# Designing a minibinder against TsaE

The target, tRNA threonylcarbamoyladenosine biosynthesis protein TsaE from Bacteroidota: MHYTITKENIHSVAKEVLQQLTQYKVWAFYAAMGSGKTTFIHALCDVMGVSDAVGSPTFSIINEYKAADGSVVYHLDLYRIKDEEEAIQAGVEDVLYSGDLCFVEWPEKIPDLFPAATVQLSIDVVDSTTRRLTVKVPS

The starting design, an 80-residue minibinder: MSAKKRYTKADLKRRKLYMELIAEIFPPRATLEEFERVSFEELLRRAARTERGRRLSEEDLREVYALAKEAFKRRAARRQ

Co-folded model of the target and the binder:
Amino acid sequence: MHYTITKENIHSVAKEVLQQLTQYKVWAFYAAMGSGKTTFIHALCDVMGVSDAVGSPTFSIINEYKAADGSVVYHLDLYRIKDEEEAIQAGVEDVLYSGDLCFVEWPEKIPDLFPAATVQLSIDVVDSTTRRLTVKVPS
Amino acid sequence: MSAKKRYTKADLKRRKLYMELIAEIFPPRATLEEFERVSFEELLRRAARTERGRRLSEEDLREVYALAKEAFKRRAARRQ
Repeated sequence: MHYTITKENIHSVAKEVLQQLTQYKVWAFYAAMGSGKTTFIHALCDVMGVSDAVGSPTFSIINEYKAADGSVVYHLDLYRIKDEEEAIQAGVEDVLYSGDLCFVEWPEKIPDLFPAATVQLSIDVVDSTTRRLTVKVPS
Repeated sequence: MSAKKRYTKADLKRRKLYMELIAEIFPPRATLEEFERVSFEELLRRAARTERGRRLSEEDLREVYALAKEAFKRRAARRQ
């Protein structure tokens, strides 16, 4: 599945992706630094009505938010994680299996920890204003 | 530069199998309180209804039960 992302359509794409992936809880974002993955994750949160008073900068690997419908959304930023043992000790595995929606940045840090039912989202730079989102659902 | 690793590749694969089984036999949003109502004998009965659980010995399922207990404790502590 492929989507073209621009500044003008990012919330429309986020809304459609949320509608298409309602059954999947763990979303792993494969993208280089500066590709727009954090920007797209923010658009997803905006569409979900995350009114995050705790969206202030945090040094936490695990960030917890509440969507407008009262559901919990996790944003996992694994940039600082060295290996799977550190991730387990930080509670990452527990969040991945919680049944709550998880947006995971830097998923390549924990290749062996993901549930089988994990969706892969890749963001590639097309040009200065355009990104391509590729979604691969588990078999 | 620490190279310490308590988990081999095989350890991680076994751990994943156990975590998948836990997710299969407990509801997605199960609480620590709900877990605490589940005895080891009840865990054995639930595991026996699954393909993953039927492949595991009772000794392995004791490890699953211990892992689940710690996982639910950590989940509860995070929400405080």

The site is a largely acidic surface of TsaE. A helical stretch presents Glu84, Glu85, Ile88, Glu93, Asp94 and Tyr97, while neighbouring loops supply Asp100, Asp112 and Phe114. The binder meets it with helix 1, helix 5 and loop residues.

All structures and effects described here come from computation, and none from experiment. Each round mutates the reference, meaning the best binder so far, which at first is the starting design.

## The central patch and its edges

What does R15Q+E20D+R79F do? In binder helix 1, Arg15 rests against target Ile88 and forms a salt bridge with Glu93, while Glu20 hydrogen-bonds to target Tyr97 and the Ala116 backbone. The binder's loop residue Arg79 pairs with target Asp100.

The variant is predicted to bind far more weakly and is dropped. It has no reliable modelled pose. Removing positive charges that face an acidic surface is a plausible cause, but the mutations cannot be judged separately.

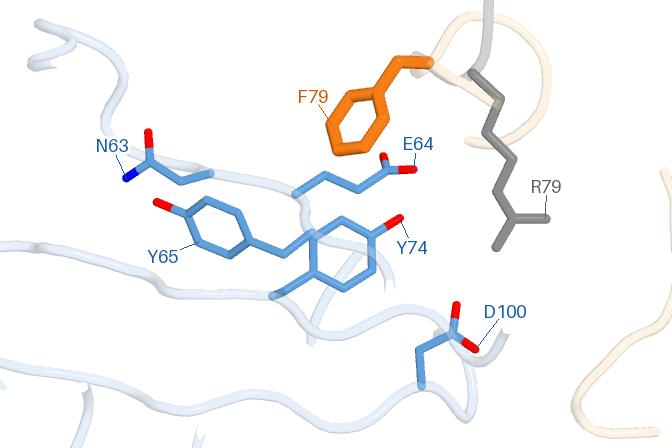
R79F, with the variant laid onto the earlier pose, shows the old side chain in gray, the new one in orange, and target Asn63, Glu64, Tyr65, Tyr74 and Asp100 in blue. Throughout, dashed lines are the polar contacts of just the one model drawn; only those that persist from model to model count as bonds in the text.

How does R75Y fare, given that Arg75 in binder helix 5 only grazes target Tyr97 and Ser98?

It scores below the reference and is set aside. The new ring lies against target Ser98, but binder Arg78 loses its contact with target Val95, a trade that may be unfavourable in this setting.

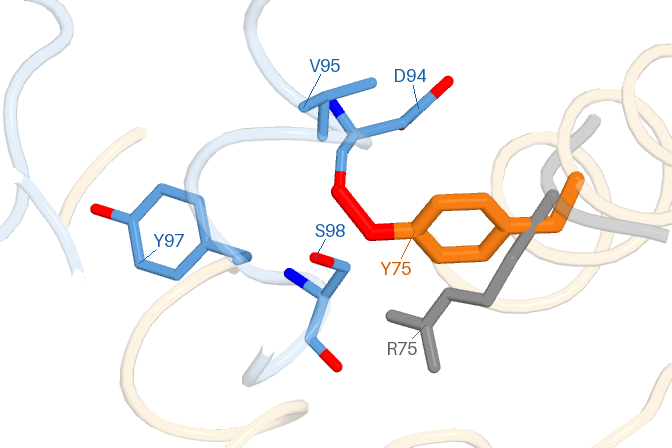
R75Y is shown with target Asp94, Val95, Tyr97 and Ser98.

What happens with K5P+E20M? Lys5, in the binder's opening loop, brushes target Glu85, and Glu20 both packs against and hydrogen-bonds to target Tyr97.

This pair is expected to make a weaker binder, so the reference stands. Pro5 still brushes target Glu85, and Met20 keeps the packing on target Tyr97 without the hydrogen bonds. Binder Arg15 stops packing against target Glu93, and binder Arg78 shifts from target Val95 to Ile62. The cost cannot be assigned to either mutation.

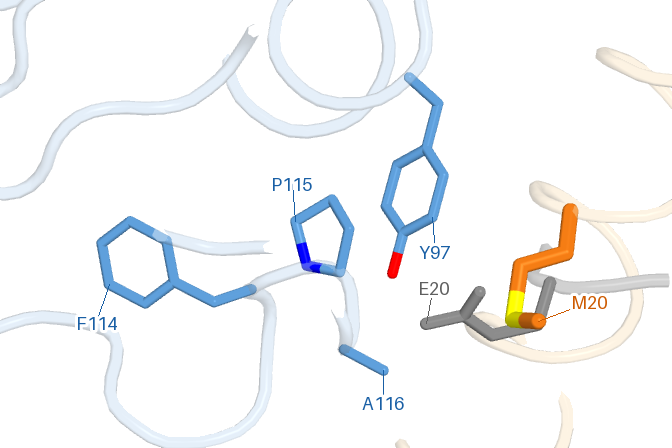
E20M appears with target Tyr97, Phe114, Pro115 and Ala116.

What follows from the binder loop mutations K4Q+R6A+R29M? Lys4 skims target Glu85, which Arg6 holds through a salt bridge and a backbone hydrogen bond. Arg29 pairs with target Asp100, though it also sits near the like-charged Lys25 of the target.

The set is predicted to be damaging and is discarded. Gln4 and Met29 make no lasting contact, and Ala6 scarcely reaches target Glu85. Binder Glu20 gains packing on target Pro115, while binder Arg78 leaves target Val95. The lost salt bridges probably outweigh any relief from repulsion.

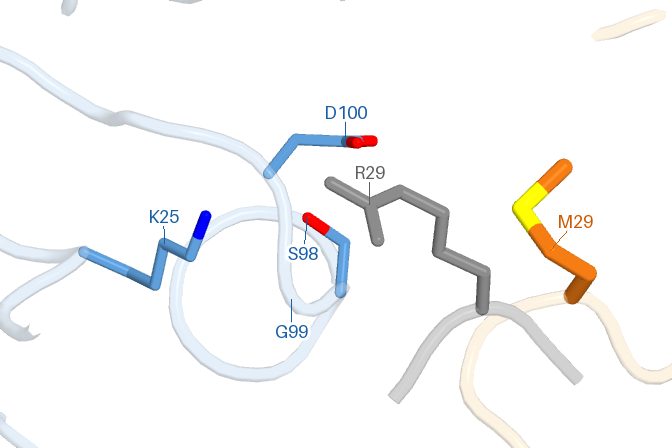
R29M is drawn with target Lys25, Ser98, Gly99 and Asp100.

## The face of helix 1

What is the effect of M19Y+E20M? Binder Met19 lies against target Glu93 and Tyr97, and Glu20 next to it bonds to target Tyr97 and the Ala116 backbone.

The variant is predicted to bind more tightly and becomes the reference. Tyr19 spans target Glu93, Asp94 and Tyr97, while Met20 stays on Tyr97. Binder Lys16 gains contacts with target Leu113 and the Asp112 backbone, and binder Ala71 meets target Asp94, although binder Leu12 and Arg15 lose some packing. The broad ring may seat the helix better.

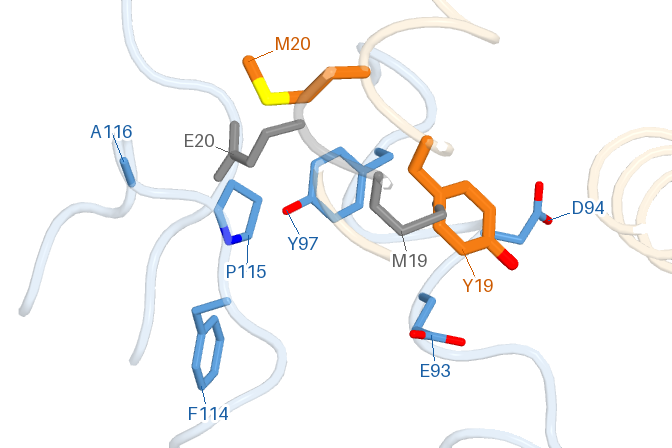
M19Y+E20M is shown with target Glu93, Asp94, Tyr97, Phe114, Pro115 and Ala116.

What does Y19M do, restoring methionine where binder Tyr19 covers target Glu93, Asp94 and Tyr97?

It scores far below the reference, so Tyr19 stays. Met19 does not reach target Asp94, and the recent gains at binder Lys16 and Ala71 vanish, even as some earlier contacts return. This single change isolates the tyrosine as important when Met20 is present, probably because its ring covers more of the patch.

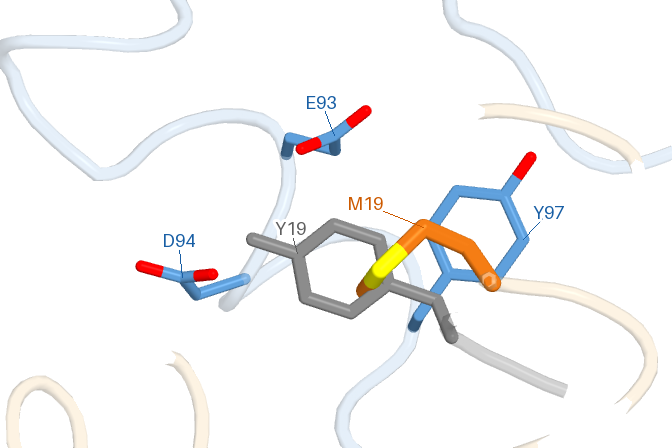
Y19M appears with target Glu93, Asp94 and Tyr97.

How does R15K compare, when binder Arg15 forms a salt bridge with target Glu93?

The lysine variant is expected to be a much weaker binder and is not kept. Lys15 still makes the salt bridge, so the contacts do not explain the drop. Arginine's flat guanidinium group may engage the carboxylate in a way that lysine's amine cannot.

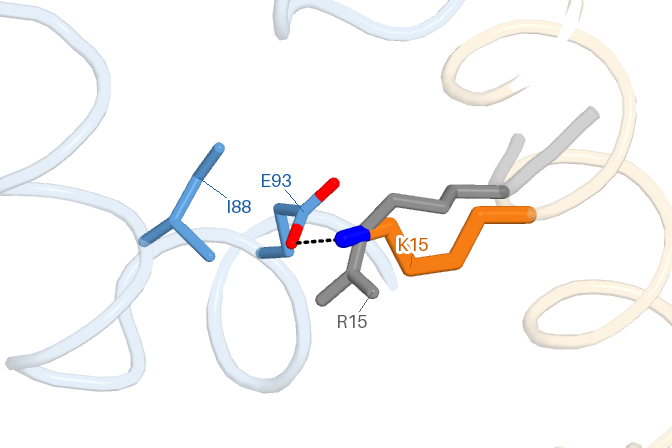
R15K is drawn with target Ile88 and Glu93.

What comes of K16R+A71R? Binder Lys16 packs against target Tyr97 and Leu113 and hydrogen-bonds to the backbone of Asp112 and Phe114. Ala71, in binder helix 5, touches target Asp94.

The pair is predicted to bind worse and is left behind. Arg16 keeps only the bond to target Asp112. Arg71 still touches target Asp94, which gains a salt bridge from binder Arg74 and a hydrogen bond from binder Tyr19 in place of its packing. Lysine may fit the target loop better, though A71R could share the blame.

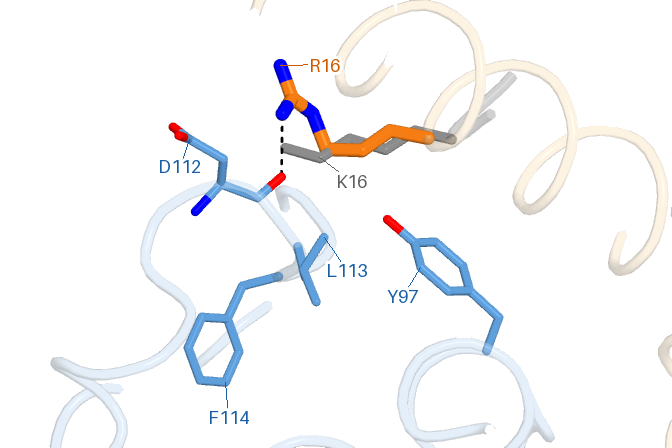
K16R is shown with target Tyr97, Asp112, Leu113 and Phe114.

## The binder's loops and helix 5

What does K5P do by itself, at a binder position in only slight contact with target Glu85?

It is predicted to be advantageous and joins the reference. Pro5 has no stable target contact, but binder Tyr19 now hydrogen-bonds to target Asp94 and binder Arg74 pairs with the same residue. Both bonds also appeared in the previous round, so they are not a full explanation. Proline may stiffen the loop, though the result for K5P+E20M suggests that any benefit depends on the surrounding sequence.

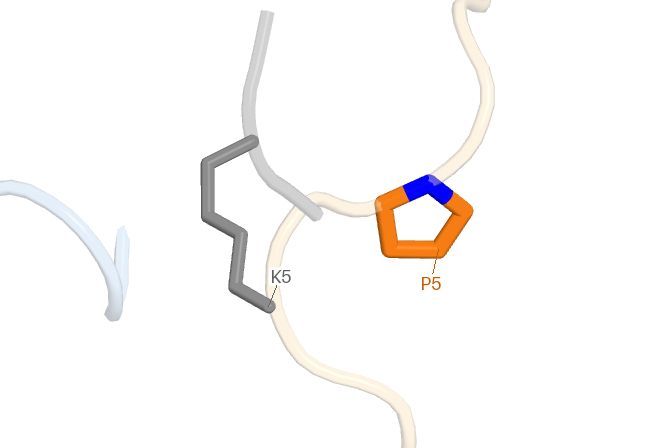
K5P is shown with the old binder laid onto the new pose and no target residue near enough to draw.

What about A30M+T31S+R75Y? In the reference, neither the binder's loop residues Ala30 and Thr31 nor its Arg75 is in steady contact with the target.

This combination scores above the reference and replaces it. Met30 and Ser31 remain off the target, and Tyr75 lightly touches target Glu64 and Tyr74, both in strands. So little contact hardly explains the gain. R75Y alone scored below the starting design, so either the changed background or the accompanying mutations presumably matter.

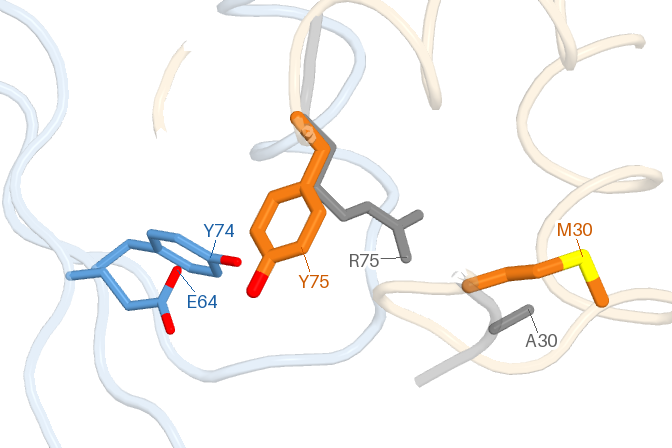
R75Y and A30M are shown with target Glu64 and Tyr74.

Where does A3K+L17M+K73A land? These binder positions lie in the opening loop, helix 1 and helix 5, and none holds a lasting contact with TsaE.

The set is predicted to be tolerated, scoring about level with the reference, which is retained. The new side chains also stay clear of the target, the likely reason for the flat result. Binder Tyr75 gains a hydrogen bond to target Glu64 without evident benefit.

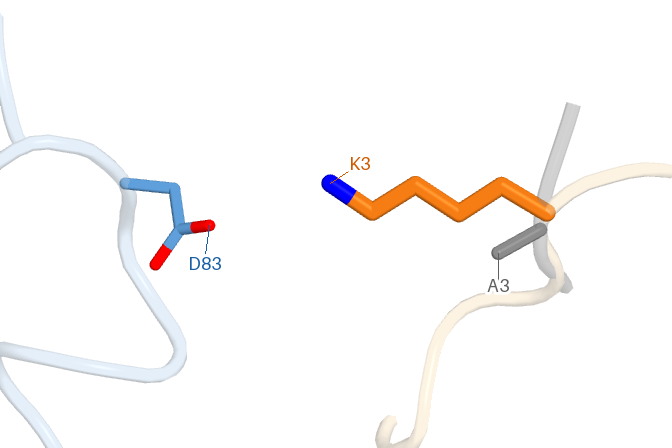
A3K is drawn with target Asp83.

## Helices 1 and 5 together

How does the binder respond to M20R+A23M+R78Y? Its Met20 rests on target Tyr97, which its Ala23 just grazes, and its Arg78 lies against target Ile62.

The variant is predicted to bind far worse and is rejected. No dependable pose emerges, so the new contacts are unknown. Larger side chains might crowd target Tyr97, or the binder may miss the reach and charge of Arg78.

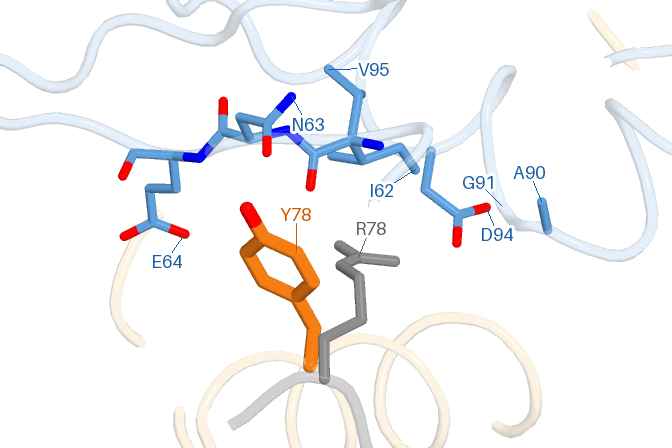
R78Y, with the variant laid onto the earlier pose, appears with target Ile62, Asn63, Glu64, Ala90, Gly91, Asp94 and Val95.

What results from R15E+K16E+Y75H? Binder Arg15 pairs with target Glu93, binder Lys16 bonds to the backbone of target Asp112 and Phe114, and binder Tyr75 skims target Glu64 and Tyr74.

A much weaker binder is expected, and the reference holds. The complex cannot be modelled with confidence. Glutamates here would probably be repelled by the acidic site, and they cannot donate hydrogen bonds to backbone carbonyls. The part played by Y75H is unknown.

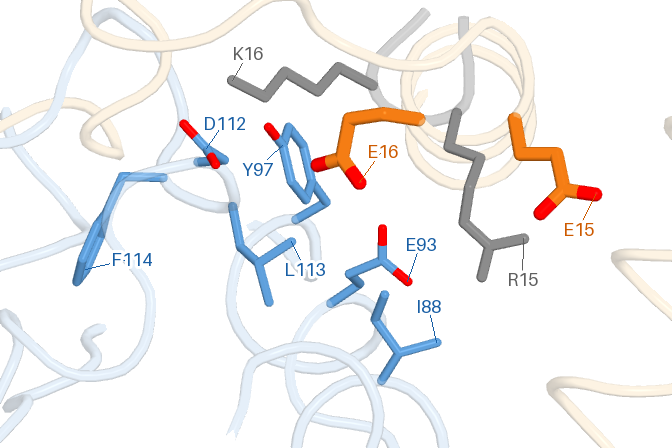
K16E and R15E, with the variant laid onto the earlier pose, appear with target Ile88, Glu93, Tyr97, Asp112, Leu113 and Phe114.

What does Y7F+Y19E+R74Q bring? The binder's Tyr7 lies on target Ile88, and its Tyr19 covers target Glu93, Asp94 and Tyr97. Its Arg74 packs against target Gly91 and pairs with Asp94.

The set is predicted to be severely damaging and is not adopted. Its placement on the target is uncertain. A carboxylate at position 19 would sit beside target Glu93 and Asp94 just as Gln74 removes a nearby positive charge, a plausible cause that these combined mutations cannot confirm.

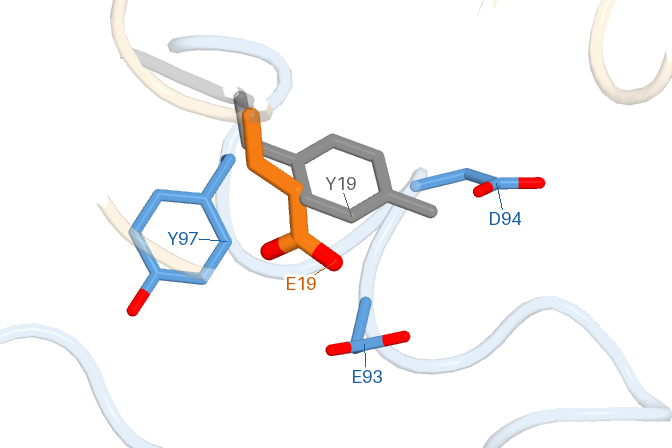
Y19E, with the variant laid onto the earlier pose, is drawn with target Glu93, Asp94 and Tyr97.

How does Y19R+R29Q+Y75R turn out? Binder Tyr19 packs over the central patch and hydrogen-bonds to target Asp94. Binder Arg29 contacts target Val72 and pairs with Asp100, while binder Tyr75 brushes target Glu64 and Tyr74.

It scores far below the reference, yields no trustworthy pose and is dropped. Together with the methionine and glutamate variants, this suggests that position 19 needs tyrosine's shape more than a charge. The other mutations may also contribute.

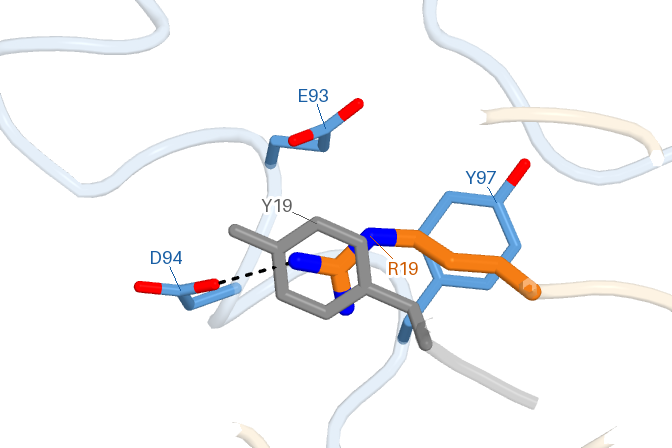
Y19R is shown with target Glu93, Asp94 and Tyr97.

What does K73A do alone, given that Lys73 in binder helix 5 has no regular contact with the target?

Predicted binding is essentially unchanged, and the reference keeps Lys73. Ala73 makes no steady contact either, so this positive charge seems to contribute little.

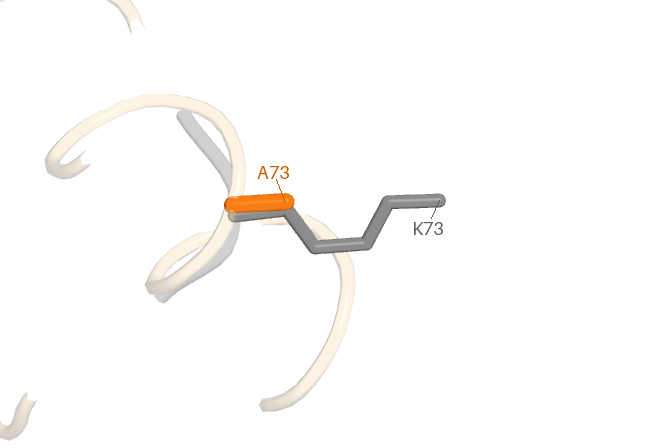
K73A is shown with no target residue close enough to draw.

## The whole interface

The best design carries K5P+M19Y+E20M+A30M+T31S+R75Y. It is predicted to bind far better than the starting design, and its interface is modelled with confidence.

Its sequence: MSAKPRYTKADLKRRKLYYMLIAEIFPPRMSLEEFERVSFEELLRRAARTERGRRLSEEDLREVYALAKEAFKRYAARRQ

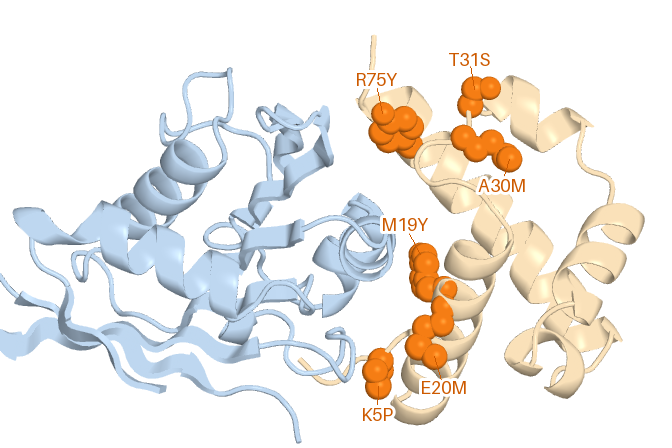
The final complex shows the target in pale blue, the binder in pale orange, and the side chains that differ from the start as orange spheres.

The predictions favour a binder centred on helix 1. The clearest preferences are tyrosine at position 19, covering target Glu93, Asp94 and Tyr97, and arginine rather than lysine at position 15, facing target Glu93. Less directly supported are lysine at position 16, against the backbone of target Asp112 and Phe114, and methionine at position 20, on target Tyr97.

Around this core, the modelled binder pairs its Arg6, Lys9, Arg29 and Arg74 with target Glu85, Asp112, Asp100 and Asp94, respectively. Its Tyr7, Leu12, Ala71 and Arg78 pack against target Ile88, Leu113, Asp94 and Ile62, in that order. Binder Pro5 helps in this background, while Met30, Ser31 and Tyr75 are supported only as a group. Positions 3, 17 and 73 appear tolerant.

The predictions argue against acidic side chains at binder positions 15, 16 and 19, and against stripping away the arginines that pair with target carboxylates, although those changes were tested in combinations. They also caution against treating lysine and arginine as interchangeable on this acidic surface.